Side-chain changes in a minibinder for a Bosea mobile element protein

The target was a mobile element protein from Bosea.

Target sequence: MSQTKADLVREVLGELFSLASGQAPNAEDTAWVEQRIEPALALLARKNVIYIADAGAIADEAFDPLVAYLAQVCGPKFGRPRDFAARQAAEEELRLVQRIGTGTGALLTVDPGLRRRHPRSLTGQI

Starting binder sequence: QSEETQNAEEDAMDAYHRKMEALAARAGDLGDEEFNRRYERIYEAFWRRLERIFERARREARRAQQ

All structures and effects on binding described here were inferred by computation, not observed in experiments.

The first step applied Tyr39Lys to the starting binder, whose Tyr39, in the second helix, lay against target Pro119 and Leu122. With this mutation, the modelled complex seemed far more tightly bound. The lysine only grazed target Glu38, but the binder shifted, bringing its Glu9 against target Leu43 and its Met13 against target Ala40. Removing the ring may have let the first helix settle better. This variant became the template, the best design so far and the basis for further mutation.

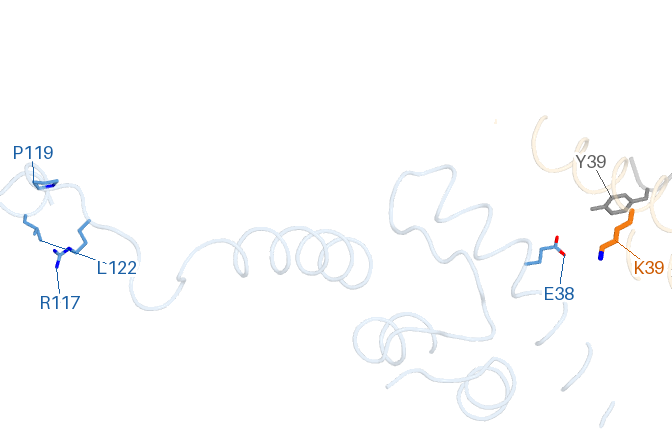
Tyr39Lys, with the old side chain gray, the new one orange, and target Glu38, Arg117, Pro119 and Leu122 blue. These views use one predicted model apiece and draw its polar contacts as dashes; the discussion ignores those that don't recur across predictions.

Step two, Tyr16Glu, replaced a first-helix tyrosine that hydrogen-bonded to target Glu38 and rested on Pro39. The mutation was predicted to make the binder much less sticky. The glutamate formed a salt bridge with target Arg36, which apparently could not replace the ring's packing and hydrogen bond.

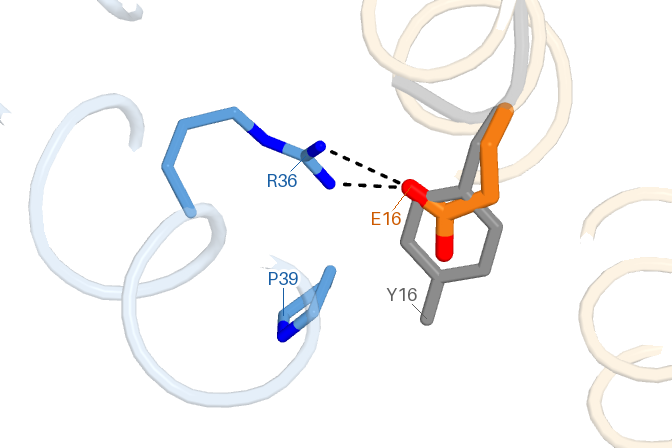
Tyr16Glu with target Arg36 and Pro39, the old binder overlaid on the new pose.

Step three was His17Leu/Tyr43Asn. In the first helix, His17 packed and hydrogen-bonded with target Trp32, Gln35 and Arg36; in the second, Tyr43 touched target Ala42. The pair was computed to be strongly unfavorable for binding. Leucine lay against target Gln35, Arg36 and Pro39 without hydrogen bonds, asparagine found no lasting partner, and binder Tyr16 lost its bond to target Glu38. Either mutation could have been responsible.

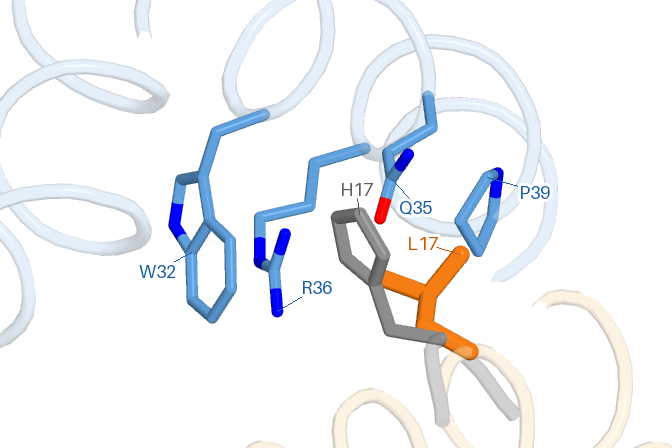
His17Leu with target Trp32, Gln35, Arg36 and Pro39.

Step four, Glu9Ile, changed a first-helix glutamate that touched target Leu43 and formed salt bridges with Lys47 and Arg87, despite the target's Glu91 nearby. The predicted verdict was severe destabilization of binding. The variant could not be placed reliably on the target, so its contacts were unknown, though losing the charge pairs was a plausible cause.

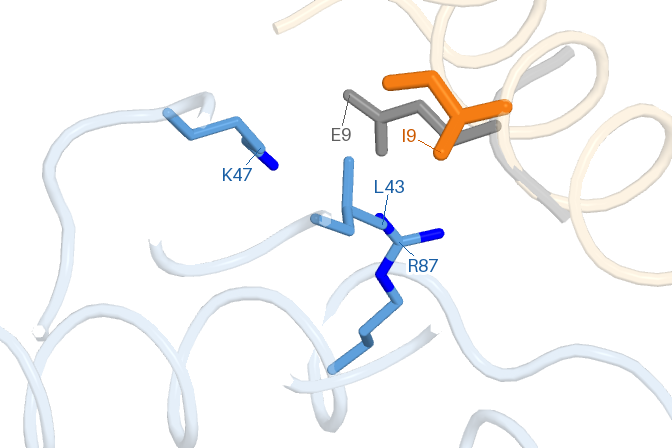
Glu9Ile with target Leu43, Lys47 and Arg87, the variant overlaid on the earlier pose.

Step five, Gln1Met, altered the binder's N-terminal loop, where glutamine hydrogen-bonded to target Lys47. In the model, this seemed to hurt binding badly. Methionine merely brushed target Lys47, Phe84 and Gln88. The missing amide may have mattered, although the contacts hardly explained so large an effect.

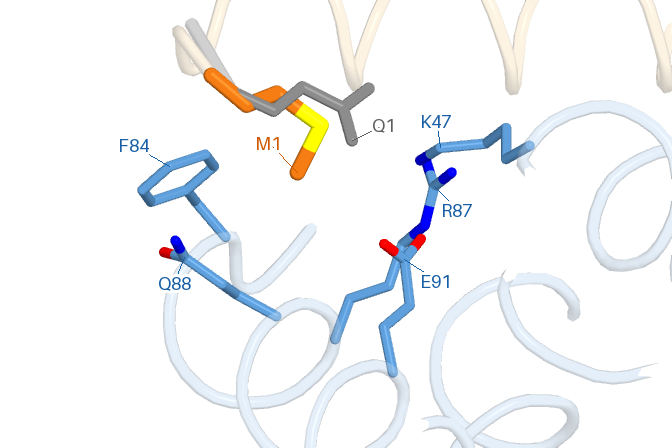
Gln1Met with target Lys47, Phe84, Arg87, Gln88 and Glu91.

Step six, Ala24Arg, lengthened a first-helix residue that had no consistent contact with the target. Predicted recognition of the target improved over the template. Arginine lay along target Gln35 and hydrogen-bonded to it, while binder His17 gave up its own bond to that residue. A long side chain with a polar tip probably crossed a gap that alanine could not. This variant became the template.

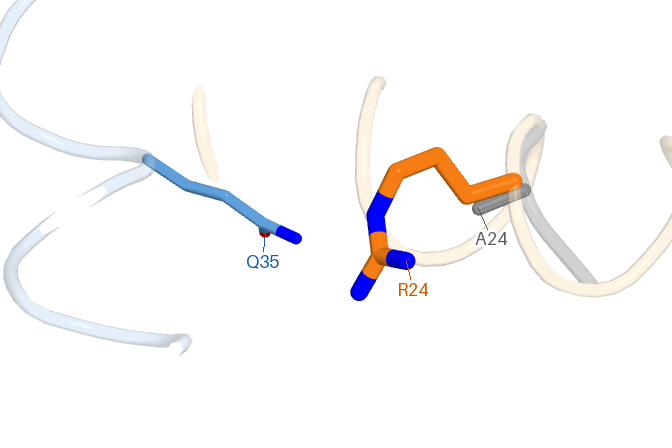
Ala24Arg with target Gln35, the old binder overlaid on the new pose.

Step seven, Arg24Tyr, exchanged that arginine on target Gln35 for an aromatic residue. With tyrosine, the modelled complex seemed more loosely bound. The ring made no lasting contact, suggesting that it lacked the reach or flexibility needed there.

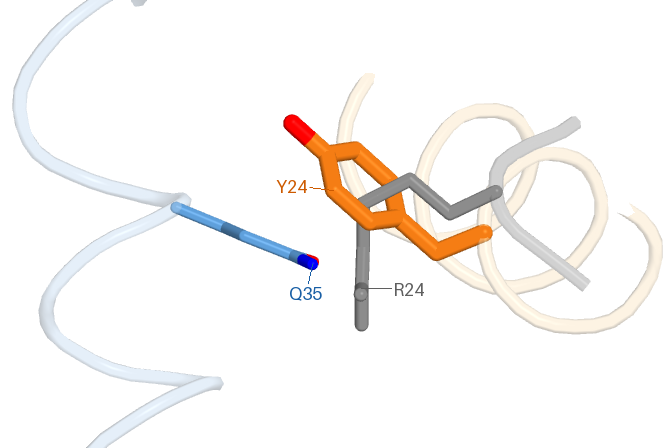
Arg24Tyr with target Gln35.

Step eight made His17Leu alone. The histidine sat against target Trp32, Gln35 and Arg36, hydrogen-bonding to the last. The mutation rendered the binder far less sticky in the prediction. Leucine traded target Trp32 for Pro39 and made no hydrogen bond, while binder Asp11 and Asp14 lost their salt bridges to target Arg82. Hydrophobic packing alone appeared insufficient at this largely polar patch.

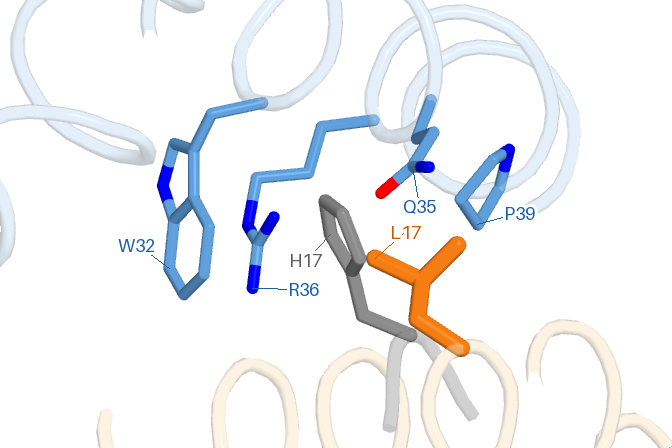
His17Leu with target Trp32, Gln35, Arg36 and Pro39.

Step nine, Asp14Ser, removed a first-helix charge that paired with target Arg36 and Arg82. The computed effect on binding was unfavorable. Serine held on to neither arginine, presumably because it was short and uncharged.

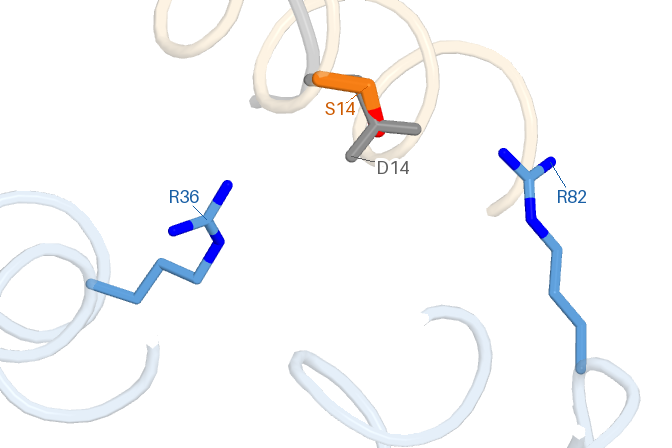
Asp14Ser with target Arg36 and Arg82.

Step ten, Lys39Arg, replaced the lysine that grazed target Glu38. The predicted verdict was roughly neutral for binding, and the template kept lysine. Arginine had no persistent partner, which suggested that the gain in step one came from removing tyrosine or adding positive charge, more than from a specific lysine contact.

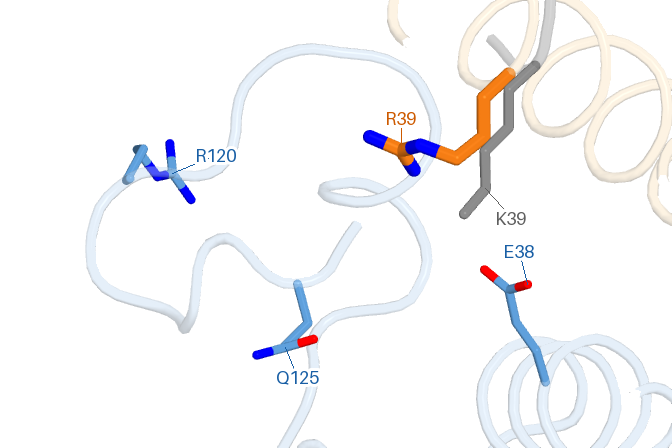
Lys39Arg with target Glu38, Arg120 and Gln125.

Step eleven, Phe54Arg, changed a second-helix ring that leaned on target Arg46. In the model, this seemed about binding-neutral, and phenylalanine stayed. The new arginine hydrogen-bonded to the backbone of target Arg46 but also approached its positive charge, so gains and losses may have cancelled.

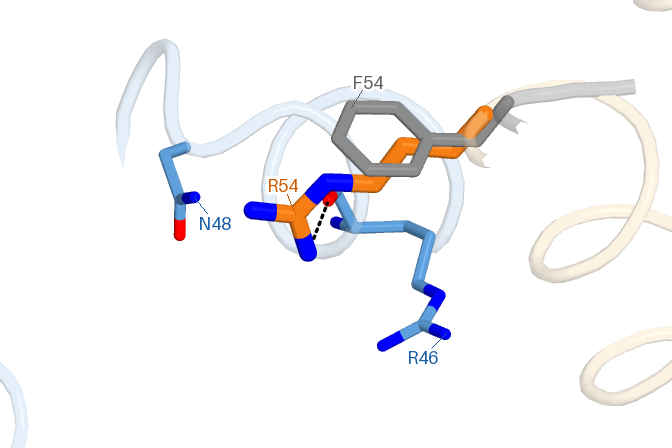
Phe54Arg with target Arg46 and Asn48.

Step twelve made Glu9Ile on the template that now carried Arg24. The glutamate still touched target Leu43 and bridged Lys47 and Arg87. In this variant, predicted recognition was far poorer than in the template. Isoleucine kept only the Leu43 contact, the binder shifted, and its Gln1, Gln6 and Asn7 lost hydrogen bonds to the target. The salt bridges probably held this end of the helix in place.

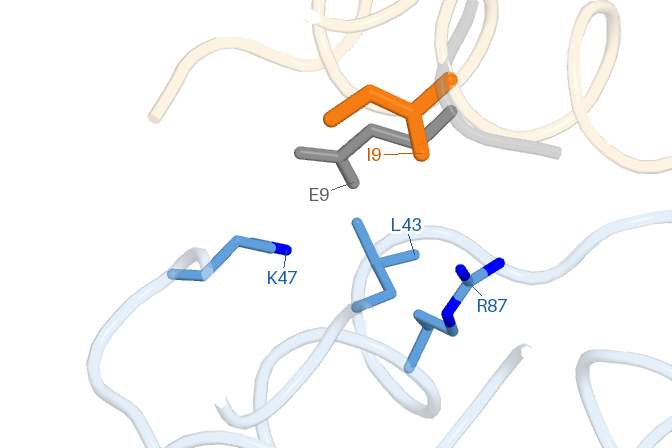
Glu9Ile with target Leu43, Lys47 and Arg87.

Step thirteen was Arg24Trp/Tyr43Ser. Arg24 hydrogen-bonded to target Gln35, and Tyr43 rested on target Ala42 and Pro119. With both mutations, the modelled complex seemed much more loosely bound. Tryptophan scarcely reached Gln35, and serine made no stable contact. Both sites lost interactions, so the cost could not be assigned to either.

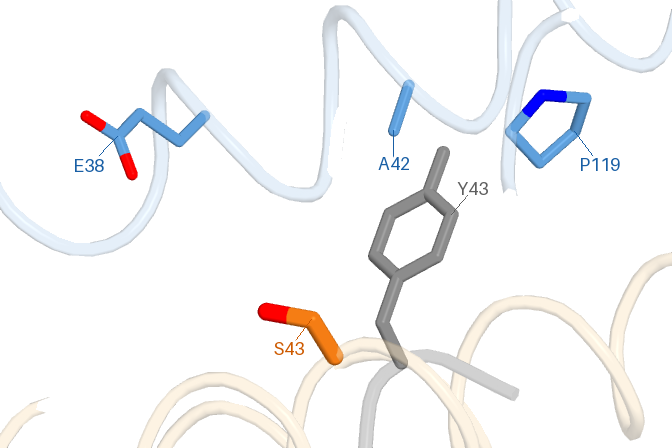
Tyr43Ser with target Glu38, Ala42 and Pro119.

Step fourteen, Glu51Ala, trimmed a second-helix glutamate in marginal contact with target Arg46. This was predicted to leave the binder about as sticky as before, and the template was unchanged. Alanine likewise only skimmed Arg46, so the glutamate had probably contributed little.

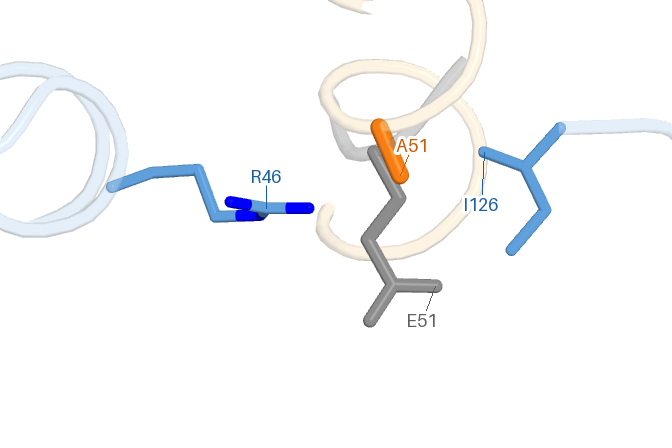
Glu51Ala with target Arg46 and Ile126.

Step fifteen, Glu10Asp/Glu51Asp, shortened an acid in each helix. Glu10 lay against target Arg82 and formed salt bridges with it and Arg87, while Glu51 skimmed target Arg46. The pair was computed to be favorable for binding. Asp10 kept both bridges and Asp51 gained one with Arg46. Binder His17 regained its bond to target Gln35, although binder Asp11 and Asp14 let go of target Arg82. The shorter acids may have positioned their charges better, but neither was tested alone. Both entered the template.

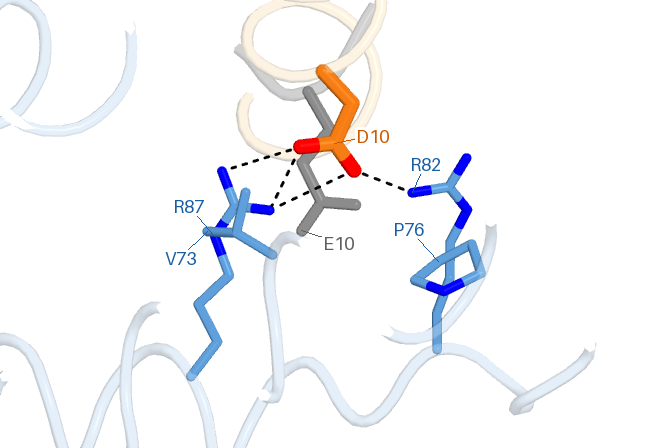
Glu10Asp with target Val73, Pro76, Arg82 and Arg87.

Step sixteen was Glu3Lys/Tyr16Phe, both in the first helix. Glu3 touched target Phe84, while Tyr16 covered target Glu38 and Pro39 and hydrogen-bonded to the former. The predicted verdict was strong destabilization of binding. Lysine still touched Phe84 and phenylalanine still met Pro39, but the Glu38 contacts disappeared. The binder shifted, separating its Asn7 from target Phe84 and its Glu9 from target Leu43. The missing hydroxyl, the reversed charge or both could have been responsible.

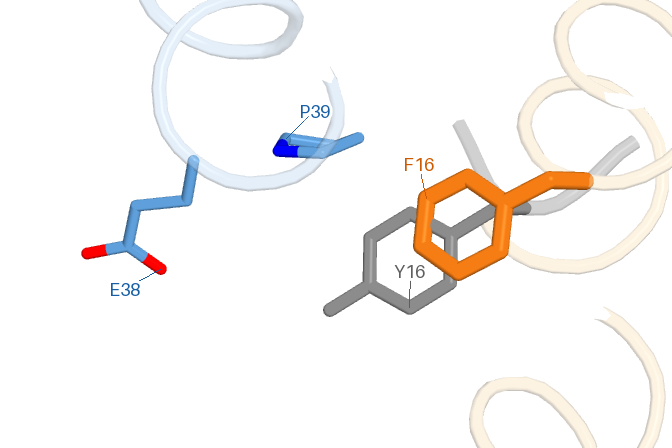
Tyr16Phe with target Glu38 and Pro39.

Step seventeen, His17Glu, replaced the histidine that lay against target Trp32, Gln35 and Arg36 and hydrogen-bonded to the latter two. In the model, this seemed to hurt binding. Glutamate touched target Gln35, Arg36 and Pro39 and formed a salt bridge with Arg36, but lost the Trp32 contact and the Gln35 bond. As with leucine, the replacement apparently could not match histidine's combination of a ring and hydrogen bonding.

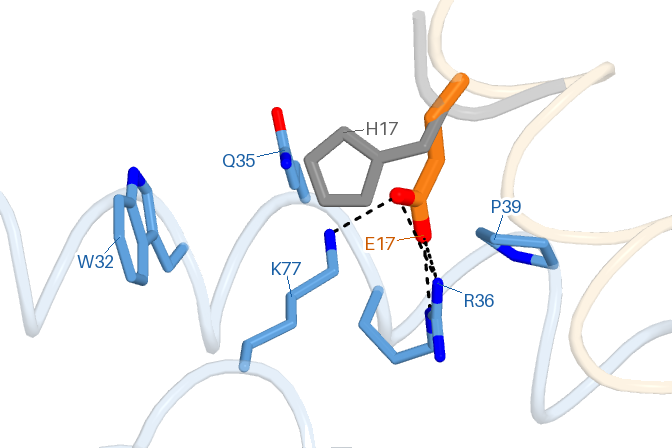
His17Glu with target Trp32, Gln35, Arg36, Pro39 and Lys77.

The best design overall was the template from step fifteen, carrying Glu10Asp/Ala24Arg/Tyr39Lys/Glu51Asp. It was predicted to bind far better than the starting binder, and its interface was modelled with confidence.

Final binder sequence: QSEETQNAEDDAMDAYHRKMEALRARAGDLGDEEFNRRKERIYEAFWRRLDRIFERARREARRAQQ

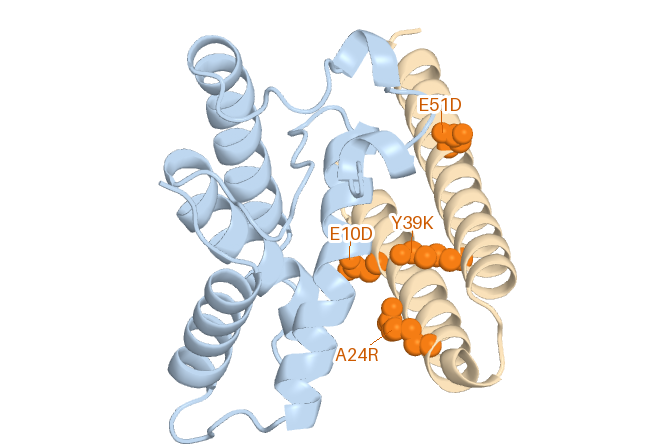
The whole final complex, with the target pale blue, the binder pale orange and the side chains that differ from the start as orange spheres.

Taken together, the predictions favored a first helix that presented acids to the target's basic residues: Glu9 to Lys47 and Arg87, Asp10 to Arg82 and Arg87, and Asp14 to Arg36. Further along, they favored rings that could also hydrogen-bond, with Tyr16 at target Glu38 and Pro39, and His17 at target Trp32, Gln35 and Arg36. A long, polar Arg24 reached target Gln35. Binder Met13 nestled against target Pro39, Ala40, Leu43 and Val73, although its importance was never tested.

On the second helix, the predictions favored lysine or arginine over tyrosine at position 39, and the final Lys39 paired with target Glu38. Binder Tyr43, Trp47, Leu50 and Phe54 supplied packing around target Ala42, Leu43, Arg46 and Pro119, while Asp51 paired with Arg46. Positions 51 and 54 tolerated some change. The mutations to avoid, according to the models, were those that removed the charge at binder positions 9 or 14, replaced the polar rings at 16 or 17, or put an aromatic residue at 24 or methionine at 1. Smaller residues at 43 and lysine at 3 remained suspect, having appeared only in pairs predicted to weaken binding.